# Designing a minibinder against a Desulfobotulus methyltransferase family protein

The target is a methyltransferase family protein from Desulfobotulus.

Target sequence: MNEEPIAAGKSSFELLDRQRLKDALGPLEGLVILDAACGAGNYTLALARWTGLHSRIYAVDLWEKGIFDLRKRIEDAGFTHIQALVADLSQGTTLAPESVDICLAATVLHDLALEGKAEGMLQALARTLKPGGRLAVVEFEKVAGPPGPPEHIRLSPEELTEMVRPFGFSLQETRPVGELLYLAVFSKQDQ

Starting binder sequence: MSEEEKKAKARAEEILSKLIPEAVKLMKEKGISVEEAMREAGVVPNELVDILEDGEPEQGKELLEIIENIDDPEIRENFKEMLKKAKEALQ

Predicted starting complex, target first:
Amino acid sequence: MNEEPIAAGKSSFELLDRQRLKDALGPLEGLVILDAACGAGNYTLALARWTGLHSRIYAVDLWEKGIFDLRKRIEDAGFTHIQALVADLSQGTTLAPESVDICLAATVLHDLALEGKAEGMLQALARTLKPGGRLAVVEFEKVAGPPGPPEHIRLSPEELTEMVRPFGFSLQETRPVGELLYLAVFSKQDQ
Amino acid sequence: MSEEEKKAKARAEEILSKLIPEAVKLMKEKGISVEEAMREAGVVPNELVDILEDGEPEQGKELLEIIENIDDPEIRENFKEMLKKAKEALQ
């Protein structure tokens, strides 16, 4: 059995203040939500508990075993509005263009940037989001760890903003969402 | 109490007083699984977990009492197992 990929996000969810994230995302009912590079799916299941049958959640990760396990958890919990998919979003997406209201990228962009895959991911997310849709990014504050990745690969809000700007995203807000975690919310600009 | 909390409390009351008893009845009459009976009655496992973890303490205690007082031991065990699996899935 392979070890978890770096993007599994194992440690960040334990640091999350779930209520702060829920409040920052605002009303989610009726929305189509993508959990991009969802890892084990802890953020996916939190989103599921905050939504009902009028919402749709796509959880996407390249980690086959992680998605298999997540599907079992979804089934055991009885959720019917979540679809977990195996895909490498840095290579594009099978989701329809302009079909998603919110993309969540939780503690994955720093790893994708290190691997040279962030541009492909961001291009796919920009294409998938509706006009005026939101990219919500959870990342580690750029301070020395532990917990979390080494300081030099962390993305400050400024670095993150510059990273996403070429793909048509503009910063709407940042706020803390846990110890050592911030949320940055970007809007997709109309062309 | 927010409107969201009022709706959750009312939904929990409906589940406890009506939907779980209906699911138990369906299991007895049709011999279907707890998951199928709950779906037919209109309730899903994660809603029971919400009652235990996020609901009023009295409703959580009532849920556990209702399950423990199910007469048929096989049905009672099926509800306990279903609830255990749902809790584990959401941890």

All structures, and all verdicts on whether a change helps, harms or preserves binding, are computed rather than measured.

## Step 1: V44N

Problem: Does V44N, in a binder loop, gain or lose affinity?

Solution: It loses much of its predicted affinity. Val44 rests against the target's Gly78, whereas the asparagine variant cannot be placed reliably. A polar amide may fit poorly there.

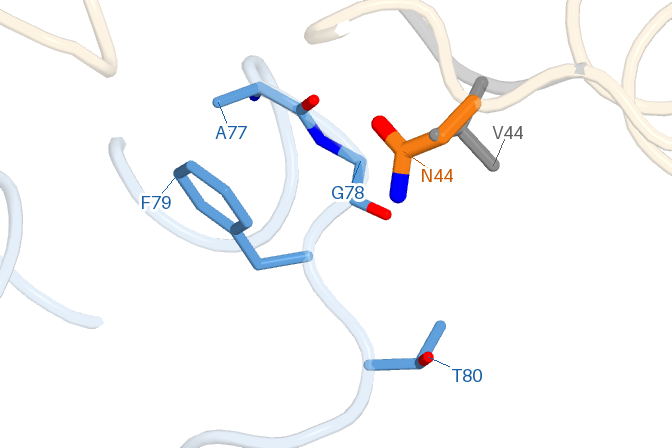
V44N overlaid on the earlier pose, with the old side chain gray, the new orange, and target residues Ala77 to Thr80 blue. Dashes in these pictures mark polar contacts in a single prediction; the discussion ignores those that don't recur across predictions.

## Step 2: A89Q

Problem: Is A89Q, in binder helix 5, a gain-of-binding change?

Solution: No, predicted binding falls sharply. Ala89 lies against the target's Arg73 and hydrogen-bonds to it through its own backbone. Glutamine leaves the binding mode uncertain, perhaps for lack of room.

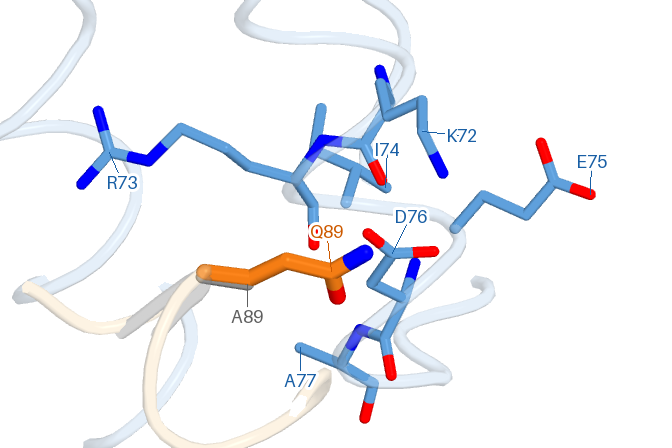
A89Q overlaid on the earlier pose, near target residues Lys72 to Ala77.

## Step 3: L90I

Problem: Would you keep or drop L90I, also in helix 5?

Solution: Drop it; modelled binding suffers badly. Leu90 nestles among the target's Leu45, Arg49, Ala77 and Phe79. Isoleucine, similarly hydrophobic but differently branched, gives no dependable complex, suggesting that shape matters.

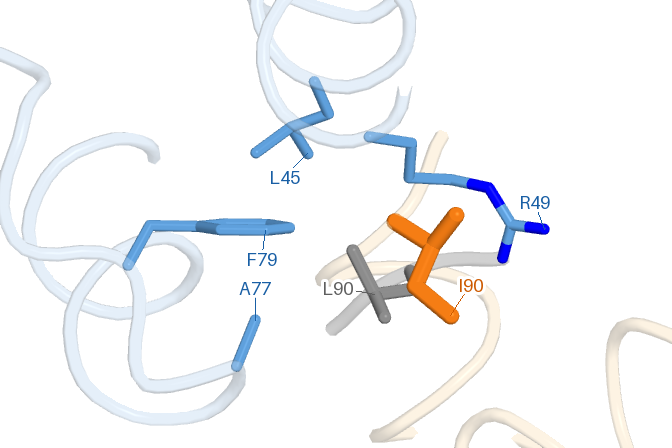
L90I beside the target's Leu45, Arg49, Ala77 and Phe79.

## Step 4: A89K

Problem: Does A89K raise or lower affinity?

Solution: It lowers predicted affinity greatly. No convincing arrangement emerges, possibly because a long, positive side chain replaces a methyl group beside the target's positive Arg73.

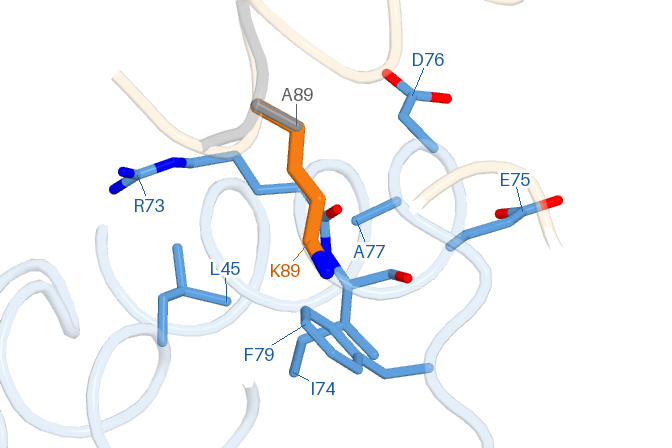
A89K overlaid on the earlier pose, near the target's Leu45, Arg73 and Asp76.

## Step 5: A89F

Problem: Should A89F count as a gain of binding?

Solution: No, a large loss is predicted. Phenylalanine is nonpolar like alanine, yet the binder's placement becomes unreliable. Bulk beside the target's Arg73 is a plausible cause.

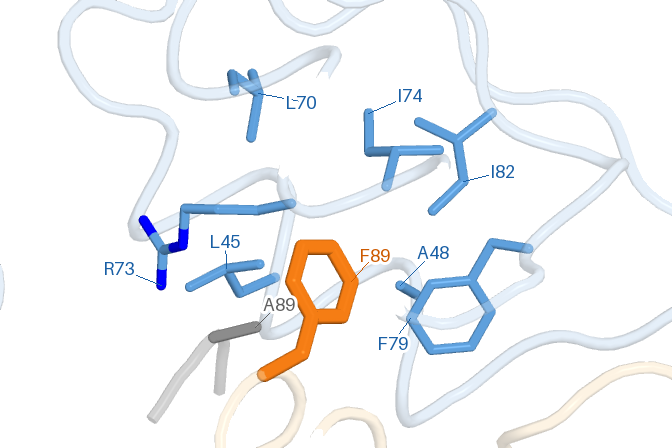
A89F with target residues including Leu45, Arg73, Ile74 and Phe79.

## Step 6: R39K

Problem: Would you keep R39K, in binder helix 2?

Solution: Drop it; computed binding is far worse. Although lysine preserves the charge, no trustworthy complex results. Arg39 has no lasting hold on the target, so contacts do not explain this.

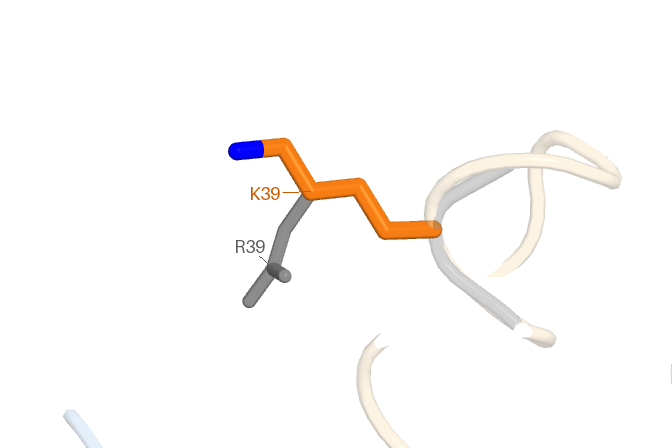
R39K overlaid on the earlier pose, with no target residue close enough to draw.

## Step 7: L90G

Problem: Does the L90G variant gain or lose affinity?

Solution: It loses heavily in the prediction. Glycine removes the side chain that reaches the target's Leu45 and Phe79, and the docking becomes uncertain. It may also loosen the helix.

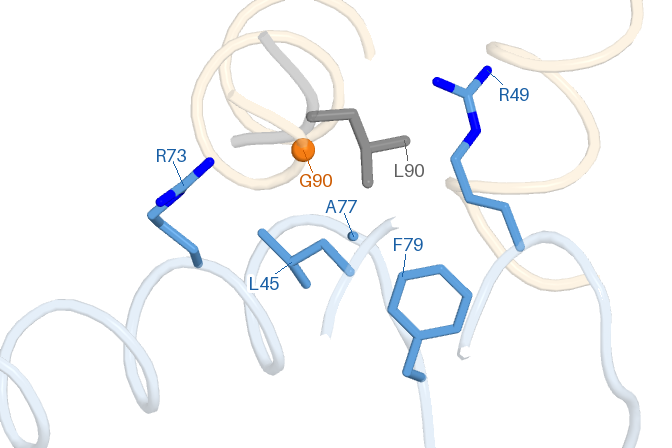
L90G overlaid on the earlier pose, near the target's Leu45, Arg49 and Phe79.

## Step 8: V44A

Problem: Is V44A, back in the loop, a gain-of-binding change?

Solution: Yes, predicted binding improves greatly, and this becomes the running best. Where valine leans on the target's Gly78, alanine only grazes Ala77 and Gly78. Smaller than valine or asparagine, it may let neighbouring binder residues settle more comfortably.

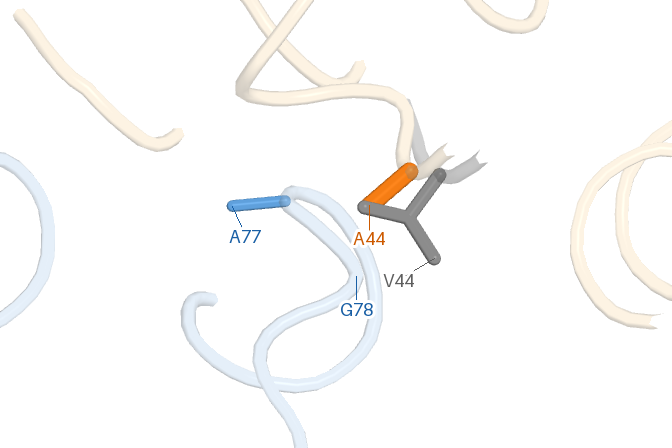
V44A beside the target's Ala77 and Gly78.

## Step 9: D50W

Problem: With Ala44 carried forward, would you keep D50W, in binder helix 3?

Solution: Drop it; expected binding weakens severely. Asp50 forms a salt bridge with the target's Arg49. Bulky, neutral tryptophan cannot, which may be why no clear binding mode remains.

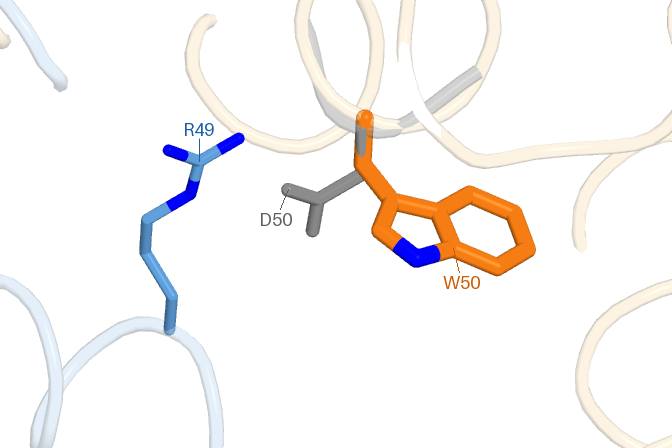
D50W overlaid on the earlier pose, beside the target's Arg49.

## Step 10: N46T

Problem: Does N46T, early in helix 3, gain or lose affinity?

Solution: Predicted affinity drops steeply. Threonine retains contact with the target's Ala77 and Phe79, including the backbone-to-backbone hydrogen bond with Ala77, but loses asparagine's side-chain bond to that backbone. That loss need not be the cause: threonine branches at its beta carbon, which often suits helices poorly.

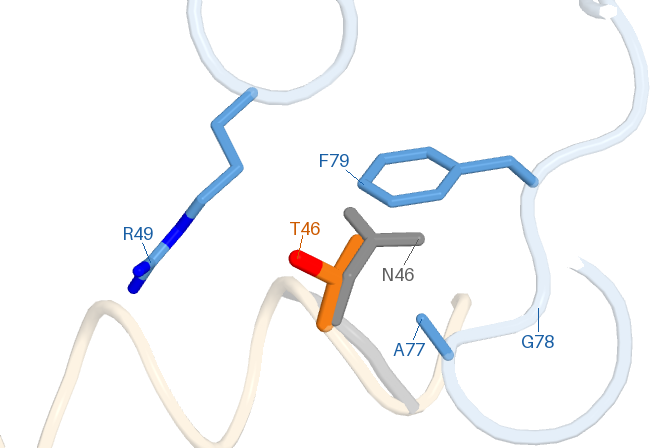
N46T with the target's Arg49, Ala77, Gly78 and Phe79.

## Step 11: A89G

Problem: Should A89G be considered a gain-of-binding variant?

Solution: No, modelled binding is much weaker, and the complex is poorly defined. Smallness alone is apparently insufficient: alanine's methyl group probably supports both the helix and the contact with the target's Arg73.

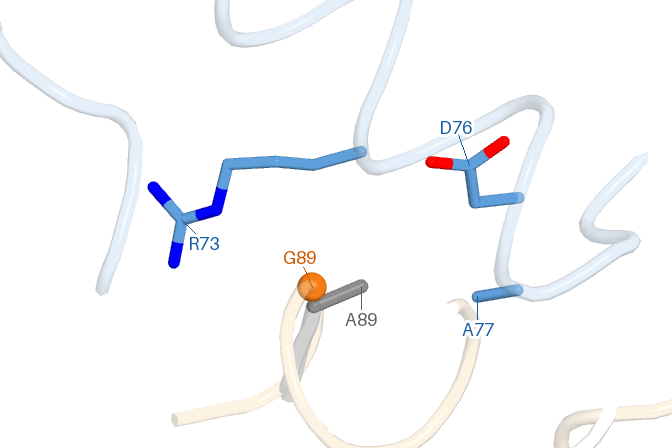
A89G near the target's Arg73, Asp76 and Ala77.

## Step 12: N46Y

Problem: Would you keep the N46Y variant or drop it?

Solution: Keep it; predicted binding improves, and Tyr46 joins Ala44 in the running best. Tyrosine gives up asparagine's side-chain hydrogen bond but preserves the backbone bond to the target's Ala77, still touches Ala77 and Phe79, and now reaches Arg49. Aromatic rings sit well against arginine, which may explain the gain.

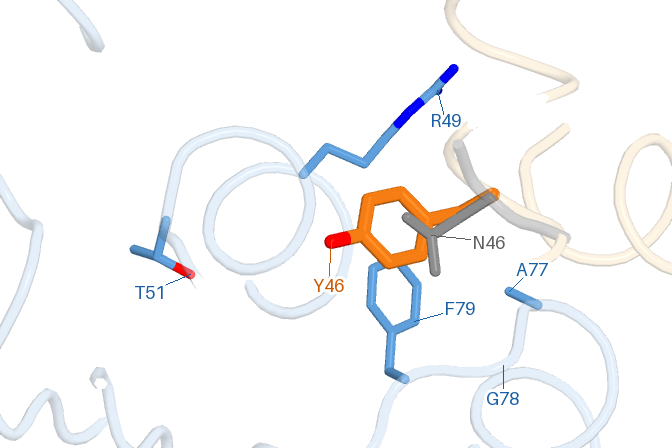
N46Y with the target's Arg49, Ala77 and Phe79.

## Step 13: Y46I

Problem: Does Y46I raise or lower affinity?

Solution: It lowers computed affinity substantially. Isoleucine touches the same target residues and keeps the backbone bond. Elsewhere, binder Asp54 gains a salt bridge with target Arg49, while binder Leu90 loses touch with target Ala77. As with threonine, beta branching may disturb the fit.

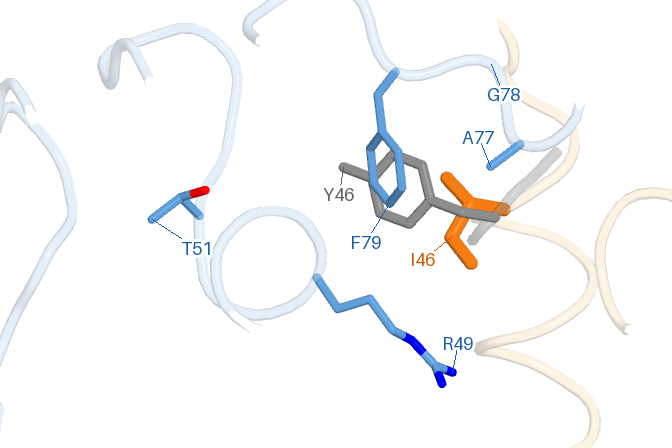
Y46I with the target's Arg49, Ala77 and Phe79.

## Step 14: L90Q

Problem: Does L90Q count as a gain of binding?

Solution: No, predicted binding is far poorer, with no reliable placement. Glutamine is near leucine in size, but its amide probably suits the target's hydrophobic Leu45 and Phe79 badly.

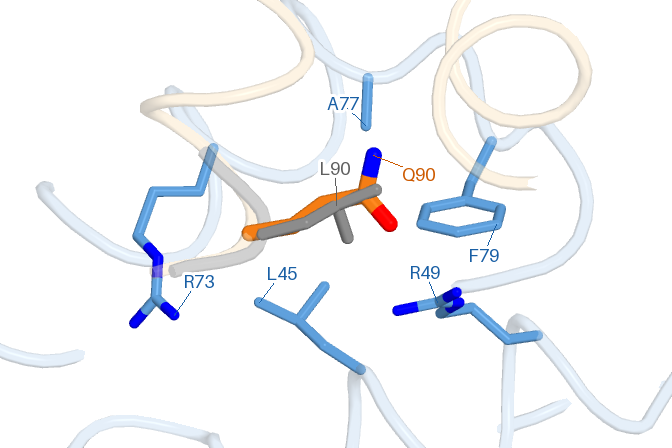
L90Q among the target's Leu45, Arg49, Ala77 and Phe79.

## Step 15: K9Y

Problem: Would you keep or drop K9Y, in binder helix 1?

Solution: Either way; predicted binding hardly shifts. Neither lysine nor tyrosine engages the target consistently, and the running best retains Lys9.

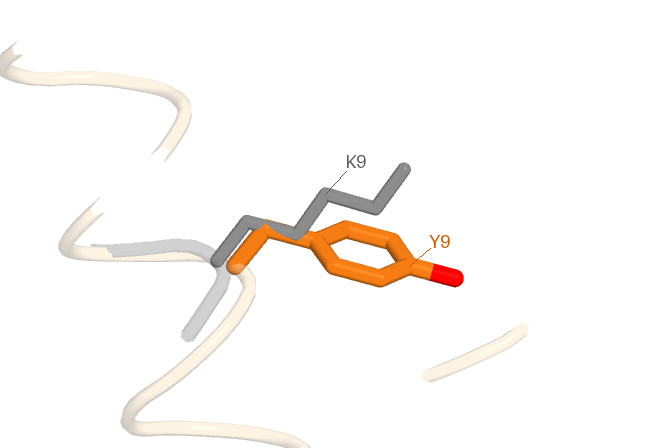
K9Y, with no target residue near enough to show.

## Step 16: E81K

Problem: Does E81K, in binder helix 5, gain or lose affinity?

Solution: Neither; modelled affinity stays about the same. The charge reverses at a position with no persistent target contact before or after. Glu81 stays.

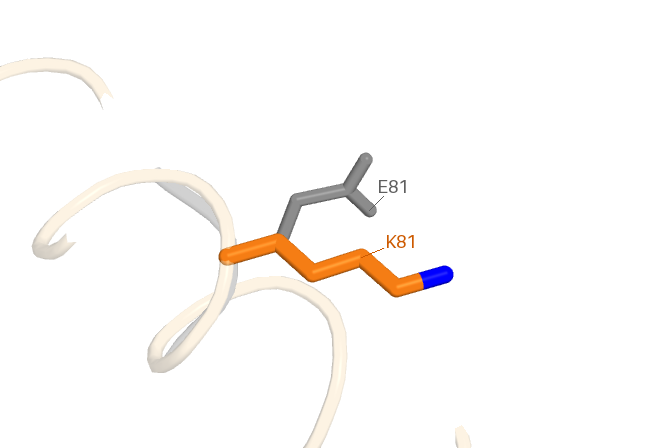
E81K, with no target residue within drawing range.

## Step 17: E77K

Problem: Is E77K, in the same helix, a gain-of-binding change?

Solution: No, it is predicted to be roughly neutral. Neither side chain finds a regular partner on the target, and the binder keeps Glu77.

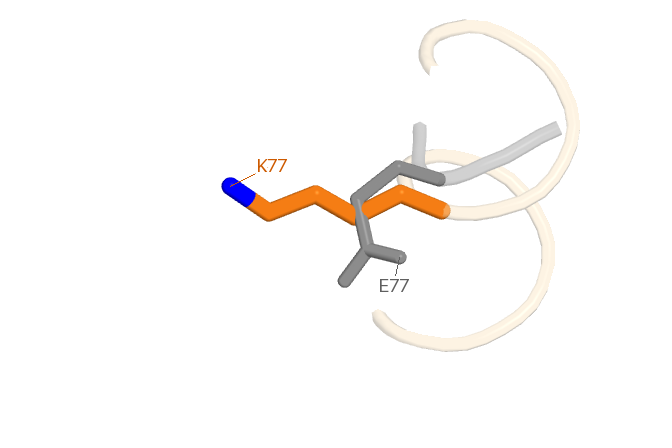
E77K, with no target residue close enough to appear.

## Step 18: L90D

Problem: Would you keep the L90D variant?

Solution: Drop it; predicted binding suffers greatly, and no credible complex emerges. Replacing leucine with a short, charged side chain is probably costly beside the target's Leu45 and Phe79, even with Arg49 nearby.

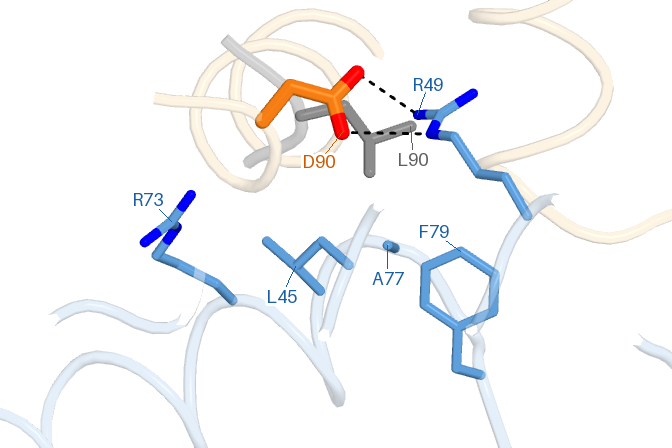
L90D among the target's Leu45, Arg49, Ala77 and Phe79.

## What the predictions favor

The best design in this series carries V44A and N46Y and is predicted to bind far better than the start.

Final binder sequence: MSEEEKKAKARAEEILSKLIPEAVKLMKEKGISVEEAMREAGVAPYELVDILEDGEPEQGKELLEIIENIDDPEIRENFKEMLKKAKEALQ

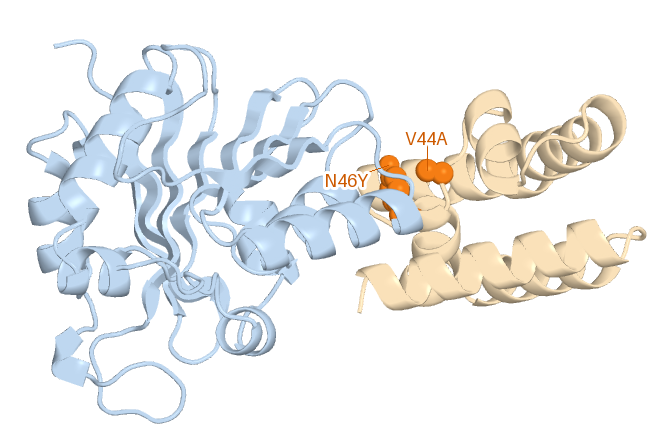
The whole final complex, with the target pale blue, the binder pale orange, and the changed side chains Ala44 and Tyr46 as orange spheres.

The predictions favor a binder that covers the target's Leu45, Ala77, Gly78 and Phe79 with closely fitting side chains. Among the residues tried, that means small alanine at binder position 44, aromatic tyrosine at 46 and leucine at 90, with the unchanged Pro45 resting on the target's Ala77 and Gly78. Position 89 prefers alanine, whose backbone, like that of Gln91, hydrogen-bonds to the target's Arg73.

Charged residues border this patch in the model. Binder Asp50 and Glu53 pair with target Arg49, binder Glu4 pairs with target Lys22, and binder Lys85 lies against target Asp76. Of these, only Asp50 is varied, and the acid is favored over tryptophan.

The predictions argue against asparagine at 44, beta branching at 46, larger residues or glycine at 89, and every replacement tried at 90. Single changes at 9, 77 and 81 matter little, but R39K shows that a residue without lasting target contacts is not automatically free to change.